# Changing a nanobody against a PqqD family protein

The target is a PqqD family protein from Actinomycetes.

Target sequence: MYSLSKAITWNDVDDGAVILVHGTGEYLHIDSATCYAVQRLVNGSTLSQLIDELSKRYQEVTPEQLYSDYEDVLRILVGKGILEELQ

Starting nanobody, numbered sequentially rather than by an antibody scheme: QVQLQESGGGLVQAGGSLRLSCAASRSIDYKYGLNWYRQPPGMQRELVATIELDRILSYADSVKGRFTISRDRARNTVYLQMNSLKPEDTGVYYCNALKRNPDTDDIEEYWGQGTQVTVSS

All structures and binding outcomes here are computed predictions, and none has been checked by experiment.

## Design 1: S58V

Binder S58, in CDR2, hydrogen-bonds to target E26 and lies against E26 and L28 on a target strand. If I had to sum up the prediction for S58V in a word, it would be better.

Valine gives up the hydrogen bond, still touches both residues and also reaches target K80. A β-branched, nonpolar side chain probably suits a surface made of leucine and the carbon stems of charged residues. This design becomes the running best.

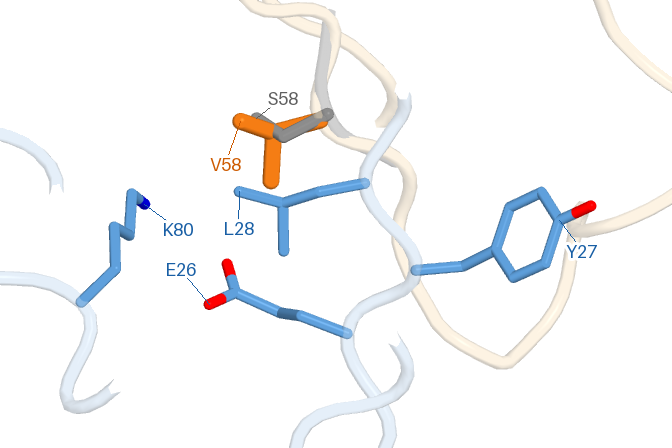
S58V beside target E26, Y27, L28 and K80, with the old side chain gray, the new one orange and target residues blue. Only one of the repeated predictions is pictured each time, with dashes for its possible hydrogen bonds; the text goes by what most predictions agree on, which may be fewer bonds.

## Design 2: L57W

Next door, binder L57 rests on target H29, and their backbones share a hydrogen bond. Swapping in L57W is predicted to make the nanobody a stronger binder.

Tryptophan preserves both interactions and extends to target D31. The likely gain is that its broad ring covers more surface without disturbing the backbone pairing. W57 is carried forward with V58.

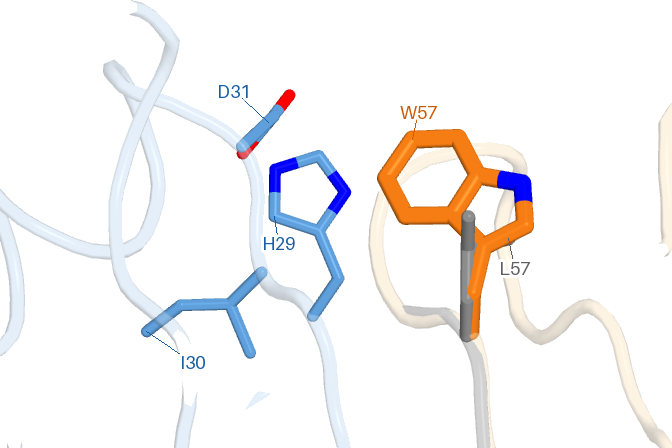
L57W with target H29, I30 and D31.

## Design 3: R100K

In CDR3, binder R100 touches target R75, putting two positive charges close together. For R100K, the computed binding call is essentially unchanged relative to the running best.

Lysine finds no lasting contact with the target. Relief from repulsion may offset the lost packing, or the position may simply matter little. R100 stays.

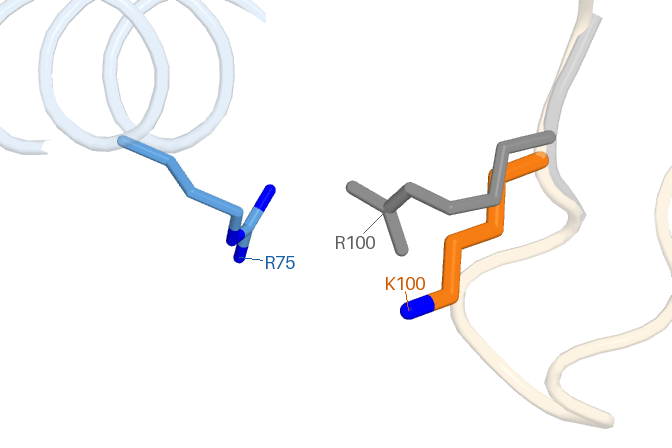
R100K with target R75.

## Design 4: L53F

Binder L53, in CDR2, sits against D72, V73 and I76 on a target helix. With L53F, the nanobody is expected to bind about as strongly as the running best.

Phenylalanine covers the same residues and adds target D69. The site seems to have room for a ring, but leucine apparently supplies the useful nonpolar contact already, and it is retained.

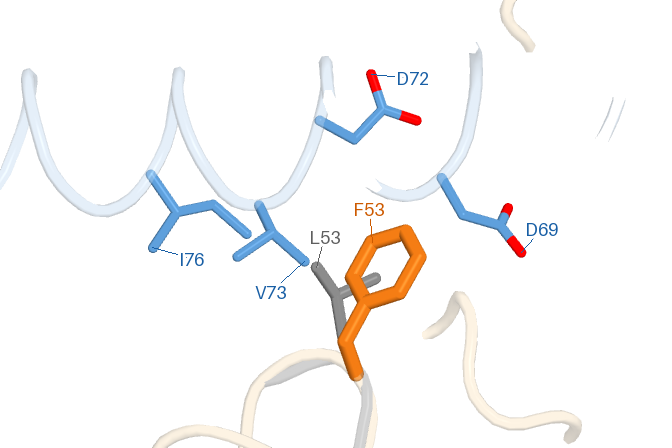
L53F with target D69, D72, V73 and I76.

## Design 5: L53H and I56F

This design pairs L53H, at that same helix contact, with I56F, where the binder's CDR2 isoleucine meets target I30, I76 and L77. In brief, the prediction is much worse.

H53 hydrogen-bonds to target D72 but lets go of V73 and I76, while F56 keeps the isoleucine's partners and adds V73. Lost nonpolar contact at 53 or crowding at 56 could be responsible, and the pair cannot tell us which. Neither change is kept.

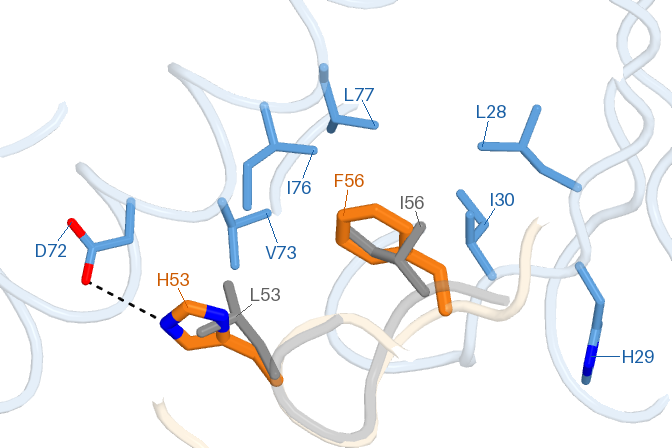
L53H and I56F with target residues including I30, D72, V73, I76 and L77.

## Design 6: R55L

Binder R55, in CDR2, pairs its backbone with target D31, packs against that residue and forms a salt bridge with it. It also hydrogen-bonds to target Y70. Putting in R55L is predicted to leave a far weaker binder.

Only the backbone bond survives. Leucine's side chain has neither charge nor hydrogen-bond donors, so I infer that this spot depends on arginine's long, polar reach. R55 stays.

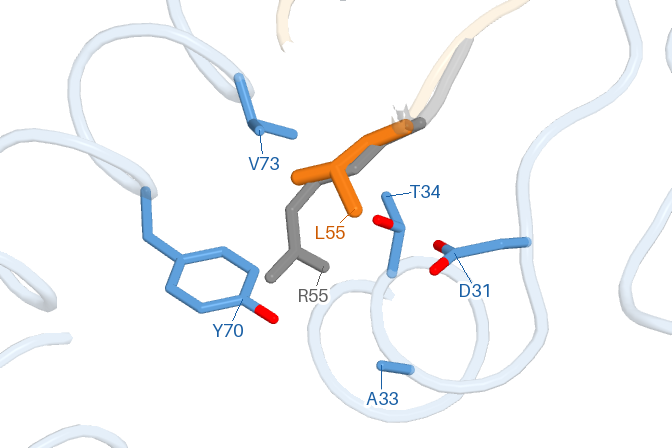
R55L with target D31, A33, T34, Y70 and V73.

## Design 7: Y30R and V58Y

Binder Y30, in CDR1, hydrogen-bonds to target Q65 and D69, while binder V58 touches target E26, L28 and K80. For Y30R with V58Y, modelled binding is greatly weakened relative to the running best.

R30 forms a salt bridge with D69, and Y58 keeps L28 and K80 but leaves E26. Elsewhere, binder R55 loses its bond to target Y70, and binder framework residue D61 comes off target G25. Tyrosine may be too bulky at 58, though neither change is tested alone. Both are dropped.

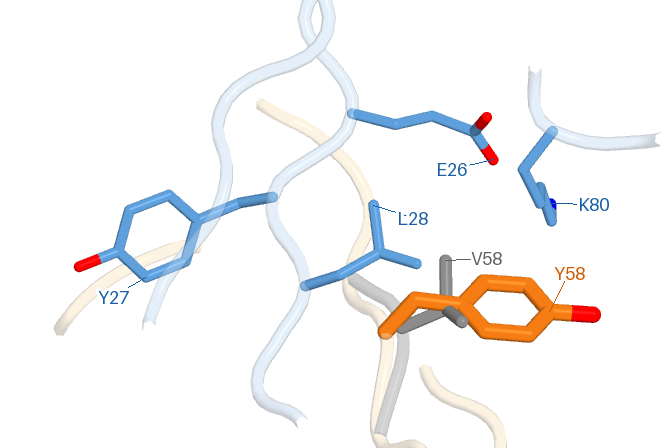
V58Y with target E26, Y27, L28 and K80.

## Design 8: E52Y and P102Y

Binder E52, in CDR2, lies against target I76, and binder P102, in CDR3, has no consistent partner. With E52Y and P102Y, the nanobody is predicted to bind more strongly than the running best.

Y52 stays on I76 and Y102 reaches target R75. Binder K31 gains a hydrogen bond to the backbone of target S68, and binder I56 trades target L77 for V73. A ring plausibly suits isoleucine better than a carboxylate does, and tyrosine often packs well against arginine, but the credit belongs to the pair. Both join W57 and V58 in the running best.

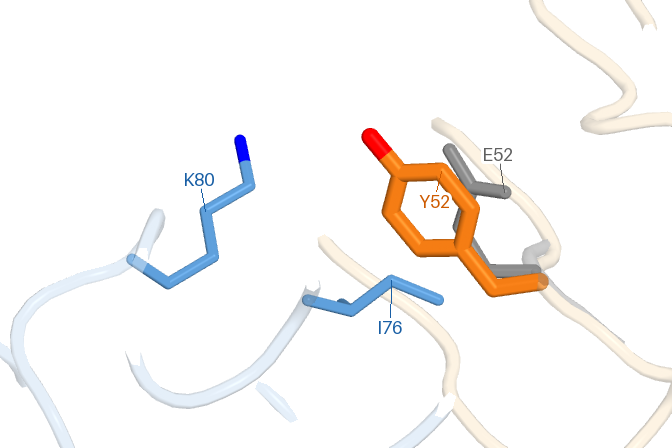
E52Y with target I76 and K80.

## Design 9: W57L and V58S

Binder W57 covers target H29, and binder V58 meets target E26, L28 and K80. W57L and V58S restore the starting residues. My one-word summary of the prediction is worse.

L57 holds only the backbone bond. S58 recovers its hydrogen bond to E26 but packs only against L28, and binder Y52 picks up a hydrogen bond to K80. These polar gains apparently fail to repay the lost packing, in line with designs 1 and 2. W57 and V58 remain.

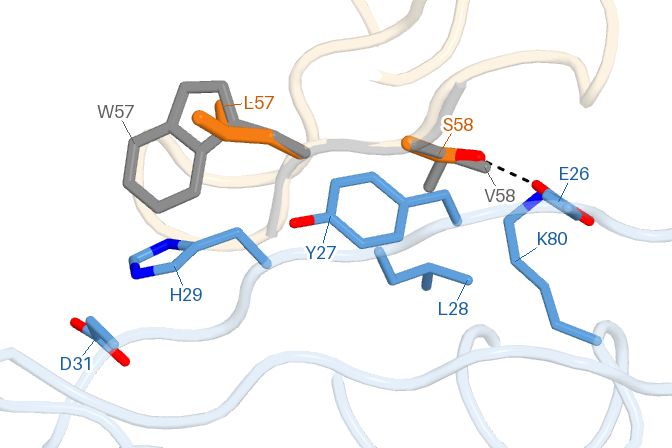
W57L and V58S with target E26, Y27, L28, H29, D31 and K80.

## Design 10: L53V

Binder L53 still spans target D72, V73 and I76. Swapping in L53V is expected to give a weaker binder.

Valine only grazes those residues. Nearby, binder R55 exchanges its bond to target Y70 for a salt bridge with D31. Valine is nonpolar but a carbon shorter than leucine, which suggests that reach matters here. Leucine stays.

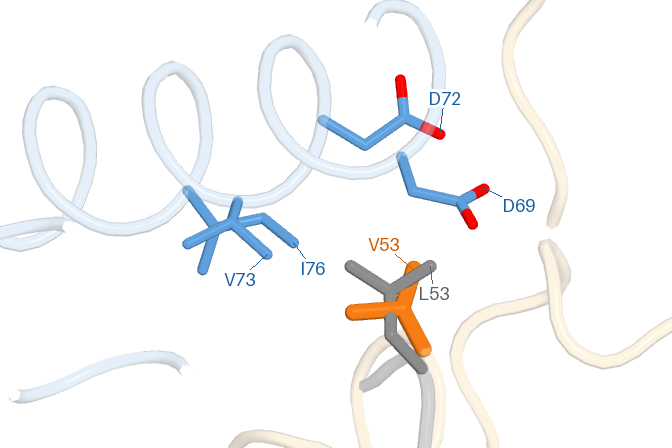
L53V with target D69, D72, V73 and I76.

## Design 11: Y59E

Binder Y59, in CDR2, lies against target Y27, and their backbones are hydrogen-bonded. The call on Y59E is that predicted binding falls sharply relative to the running best.

Glutamate retains both interactions, so the local contacts do not explain the drop. Farther off, binder K31 loses its bonds to target S68, and binder Y30 stops packing on target D69. I suspect a carboxylate is a poor substitute for a ring beside Y27, particularly on an acidic target. The change is discarded.

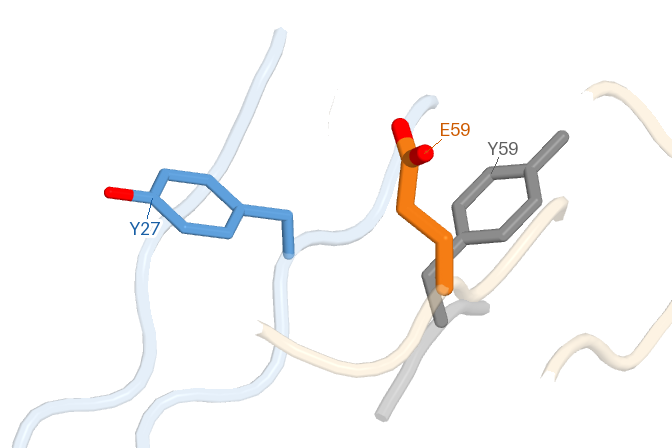
Y59E with target Y27.

## Design 12: Y30N

Binder Y30 hydrogen-bonds to target Q65 and D69 and leans on the latter. With Y30N, the nanobody is modelled to bind about as well as the running best.

Asparagine merely brushes D69. Binder R55 again switches from target Y70 to a D31 salt bridge, and binder L53 slips off target I76. Either tyrosine's bonds contribute little, as is common when water can replace them, or other adjustments compensate. Y30 is kept.

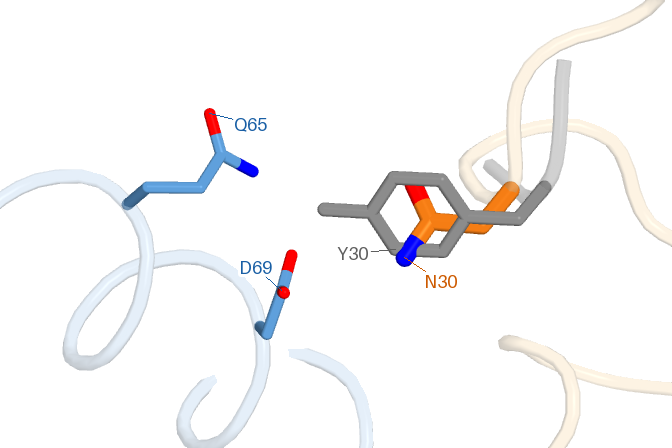
Y30N with target Q65 and D69.

## Design 13: L53N

L53N puts an amide where the binder's leucine meets target D72, V73 and I76. Summed up briefly, the computed result is far worse.

Asparagine makes only glancing contact with target D69, D72 and V73. Binder K31 loses its salt bridge to D72 and its bond to the backbone of target S68, although binder Y102 gains a hydrogen bond to D72. Since asparagine is roughly leucine's shape, polarity beside the helix's nonpolar face is the likely problem. The running best stands.

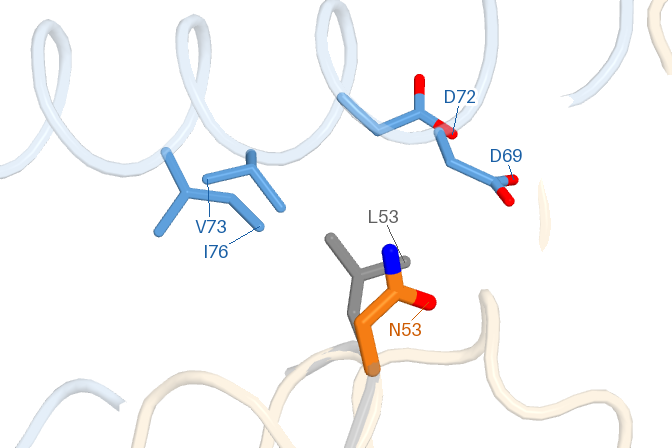
L53N with target D69, D72, V73 and I76.

## Design 14: Y30H

Y30H places a smaller ring where the binder's tyrosine bonds to target Q65 and D69. The swap is predicted to leave a roughly equally good binder.

Histidine keeps the hydrogen bond and packing at D69 but misses Q65, and binder L53 and R55 adjust as they do with Y30N. Together, the two designs suggest that the Q65 bond is dispensable. Y30 remains.

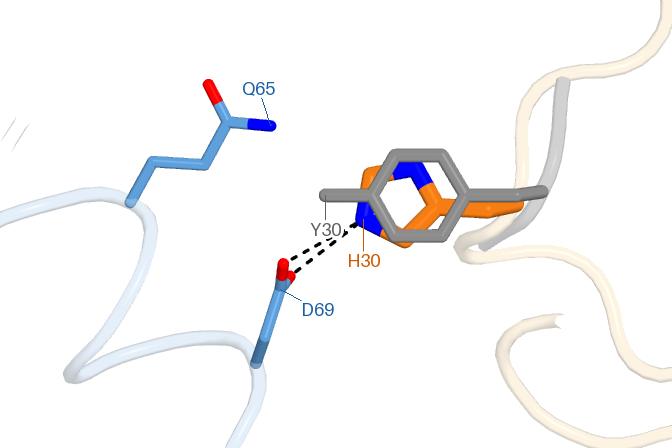
Y30H with target Q65 and D69.

## Design 15: Y59S

Y59S removes the binder ring that rests on target Y27. Here the computed binding call is weakened relative to the running best.

Serine keeps the backbone bond but loses the packing, and binder framework residue K64 also parts from Y27. The ring therefore seems useful in itself. Serine costs less than glutamate, which fits an additional penalty for negative charge. Y59 stays.

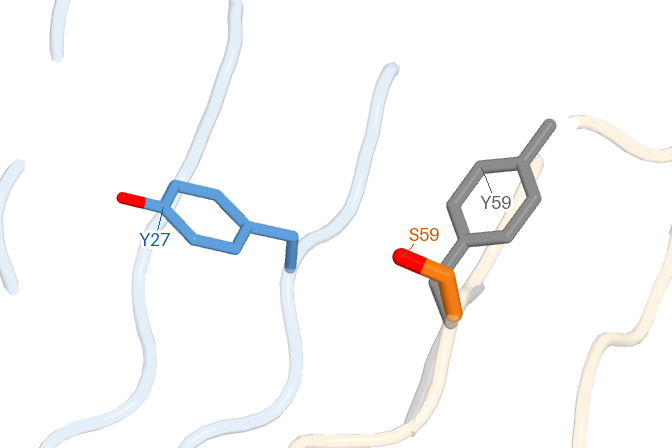
Y59S with target Y27.

## Design 16: W57T

Binder W57 both pairs with the backbone of target H29 and lies against that residue. With W57T, the nanobody is expected to bind more weakly than the running best.

Threonine holds the backbone bond alone, and binder L53 loses touch with target I76. Threonine generally favors strands, so the missing surface is a likelier cause than backbone preference. W57 is retained.

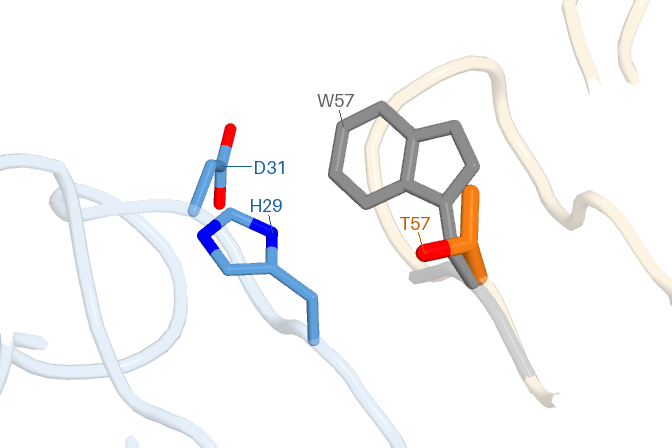
W57T with target H29 and D31.

## Design 17: K31H and I56W

Binder K31, in CDR1, hydrogen-bonds to target S68 and forms salt bridges with D69 and D72. Binder I56 nestles among target I30, V73 and I76. In short, the prediction for K31H with I56W is much worse.

No reliable binding arrangement emerges, so I cannot describe new contacts. Histidine is shorter than lysine and mostly uncharged, and tryptophan may not fit between strand and helix. Either could be the cause, and neither is carried forward.

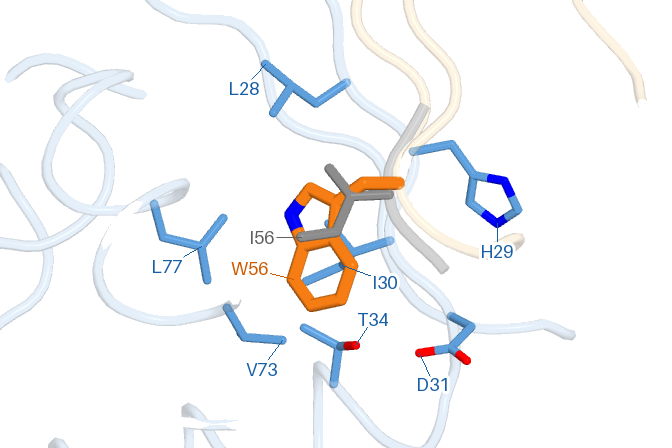
I56W laid onto the earlier design's pose, with target residues including L28, I30, T34, V73 and L77.

## Design 18: Y30F and Y59L

Binder Y30 bonds to target Q65 and D69, and binder Y59 pairs with and rests on target Y27. Swapping in Y30F and Y59L is predicted to leave a far weaker binder.

The nanobody shifts on the target. F30 has no stable contact, L59 scarcely reaches Y27 and loses the backbone bond, and binder K31 gives up its bonds to target S68 and D69. Given the single changes at these positions, I suspect Y59L more, though it is not isolated here. Both are dropped.

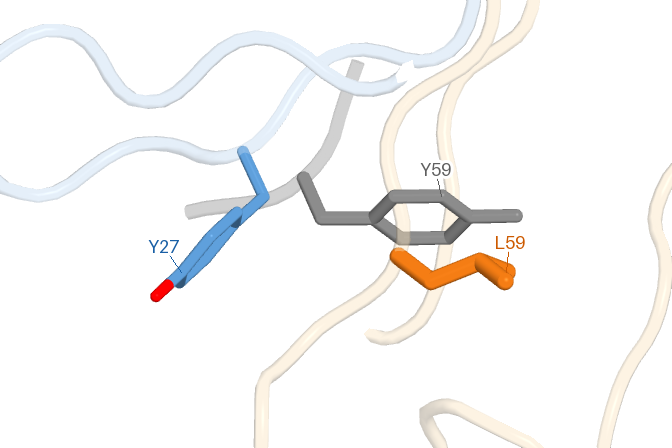
Y59L with target Y27.

## The final design: E52Y, L57W, V58 from S58V, and P102Y

Design 8 is the best overall. Its predicted binding is far better than that of the starting nanobody, and its interface is modelled with confidence.

Final sequence: QVQLQESGGGLVQAGGSLRLSCAASRSIDYKYGLNWYRQPPGMQRELVATIYLDRIWVYADSVKGRFTISRDRARNTVYLQMNSLKPEDTGVYYCNALKRNYDTDDIEEYWGQGTQVTVSS

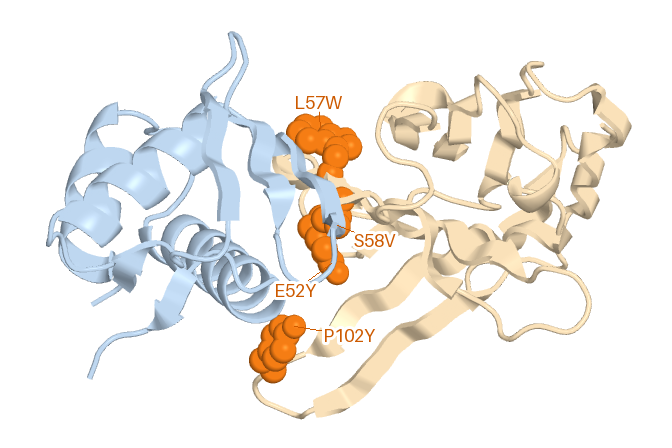
The whole final complex, with the target pale blue, the binder pale orange and the side chains that differ from the start as orange spheres.

## What this target wants from a binder

The predictions favor a CDR2 that runs along the target's strand, with the backbones of binder residues 55, 57 and 59 bonded to target D31, H29 and Y27. Those bonds survive in several designs that fare worse, so the side chains matter too. The preferred set is arginine at 55, a broad tryptophan at 57, a compact valine at 58 and tyrosine at 59.

Against the nonpolar face of the target helix, binder position 53 does best with a hydrophobic side chain of sufficient reach, either leucine or phenylalanine. Isoleucine is the safe choice at 56, where larger rings appear only in paired changes that fare badly. Binder K31 complements target D69 and D72, though its contribution is never isolated. Tyrosines at binder 52 and 102, against target I76 and R75, are favored as a pair. There is more freedom at binder 30, which accepts asparagine or histidine, and at 100, which accepts lysine.

On the binder, the predictions argue against shortening 53 or making it polar, replacing R55 with leucine, shrinking W57, and removing the ring at 59, especially in exchange for a negative charge.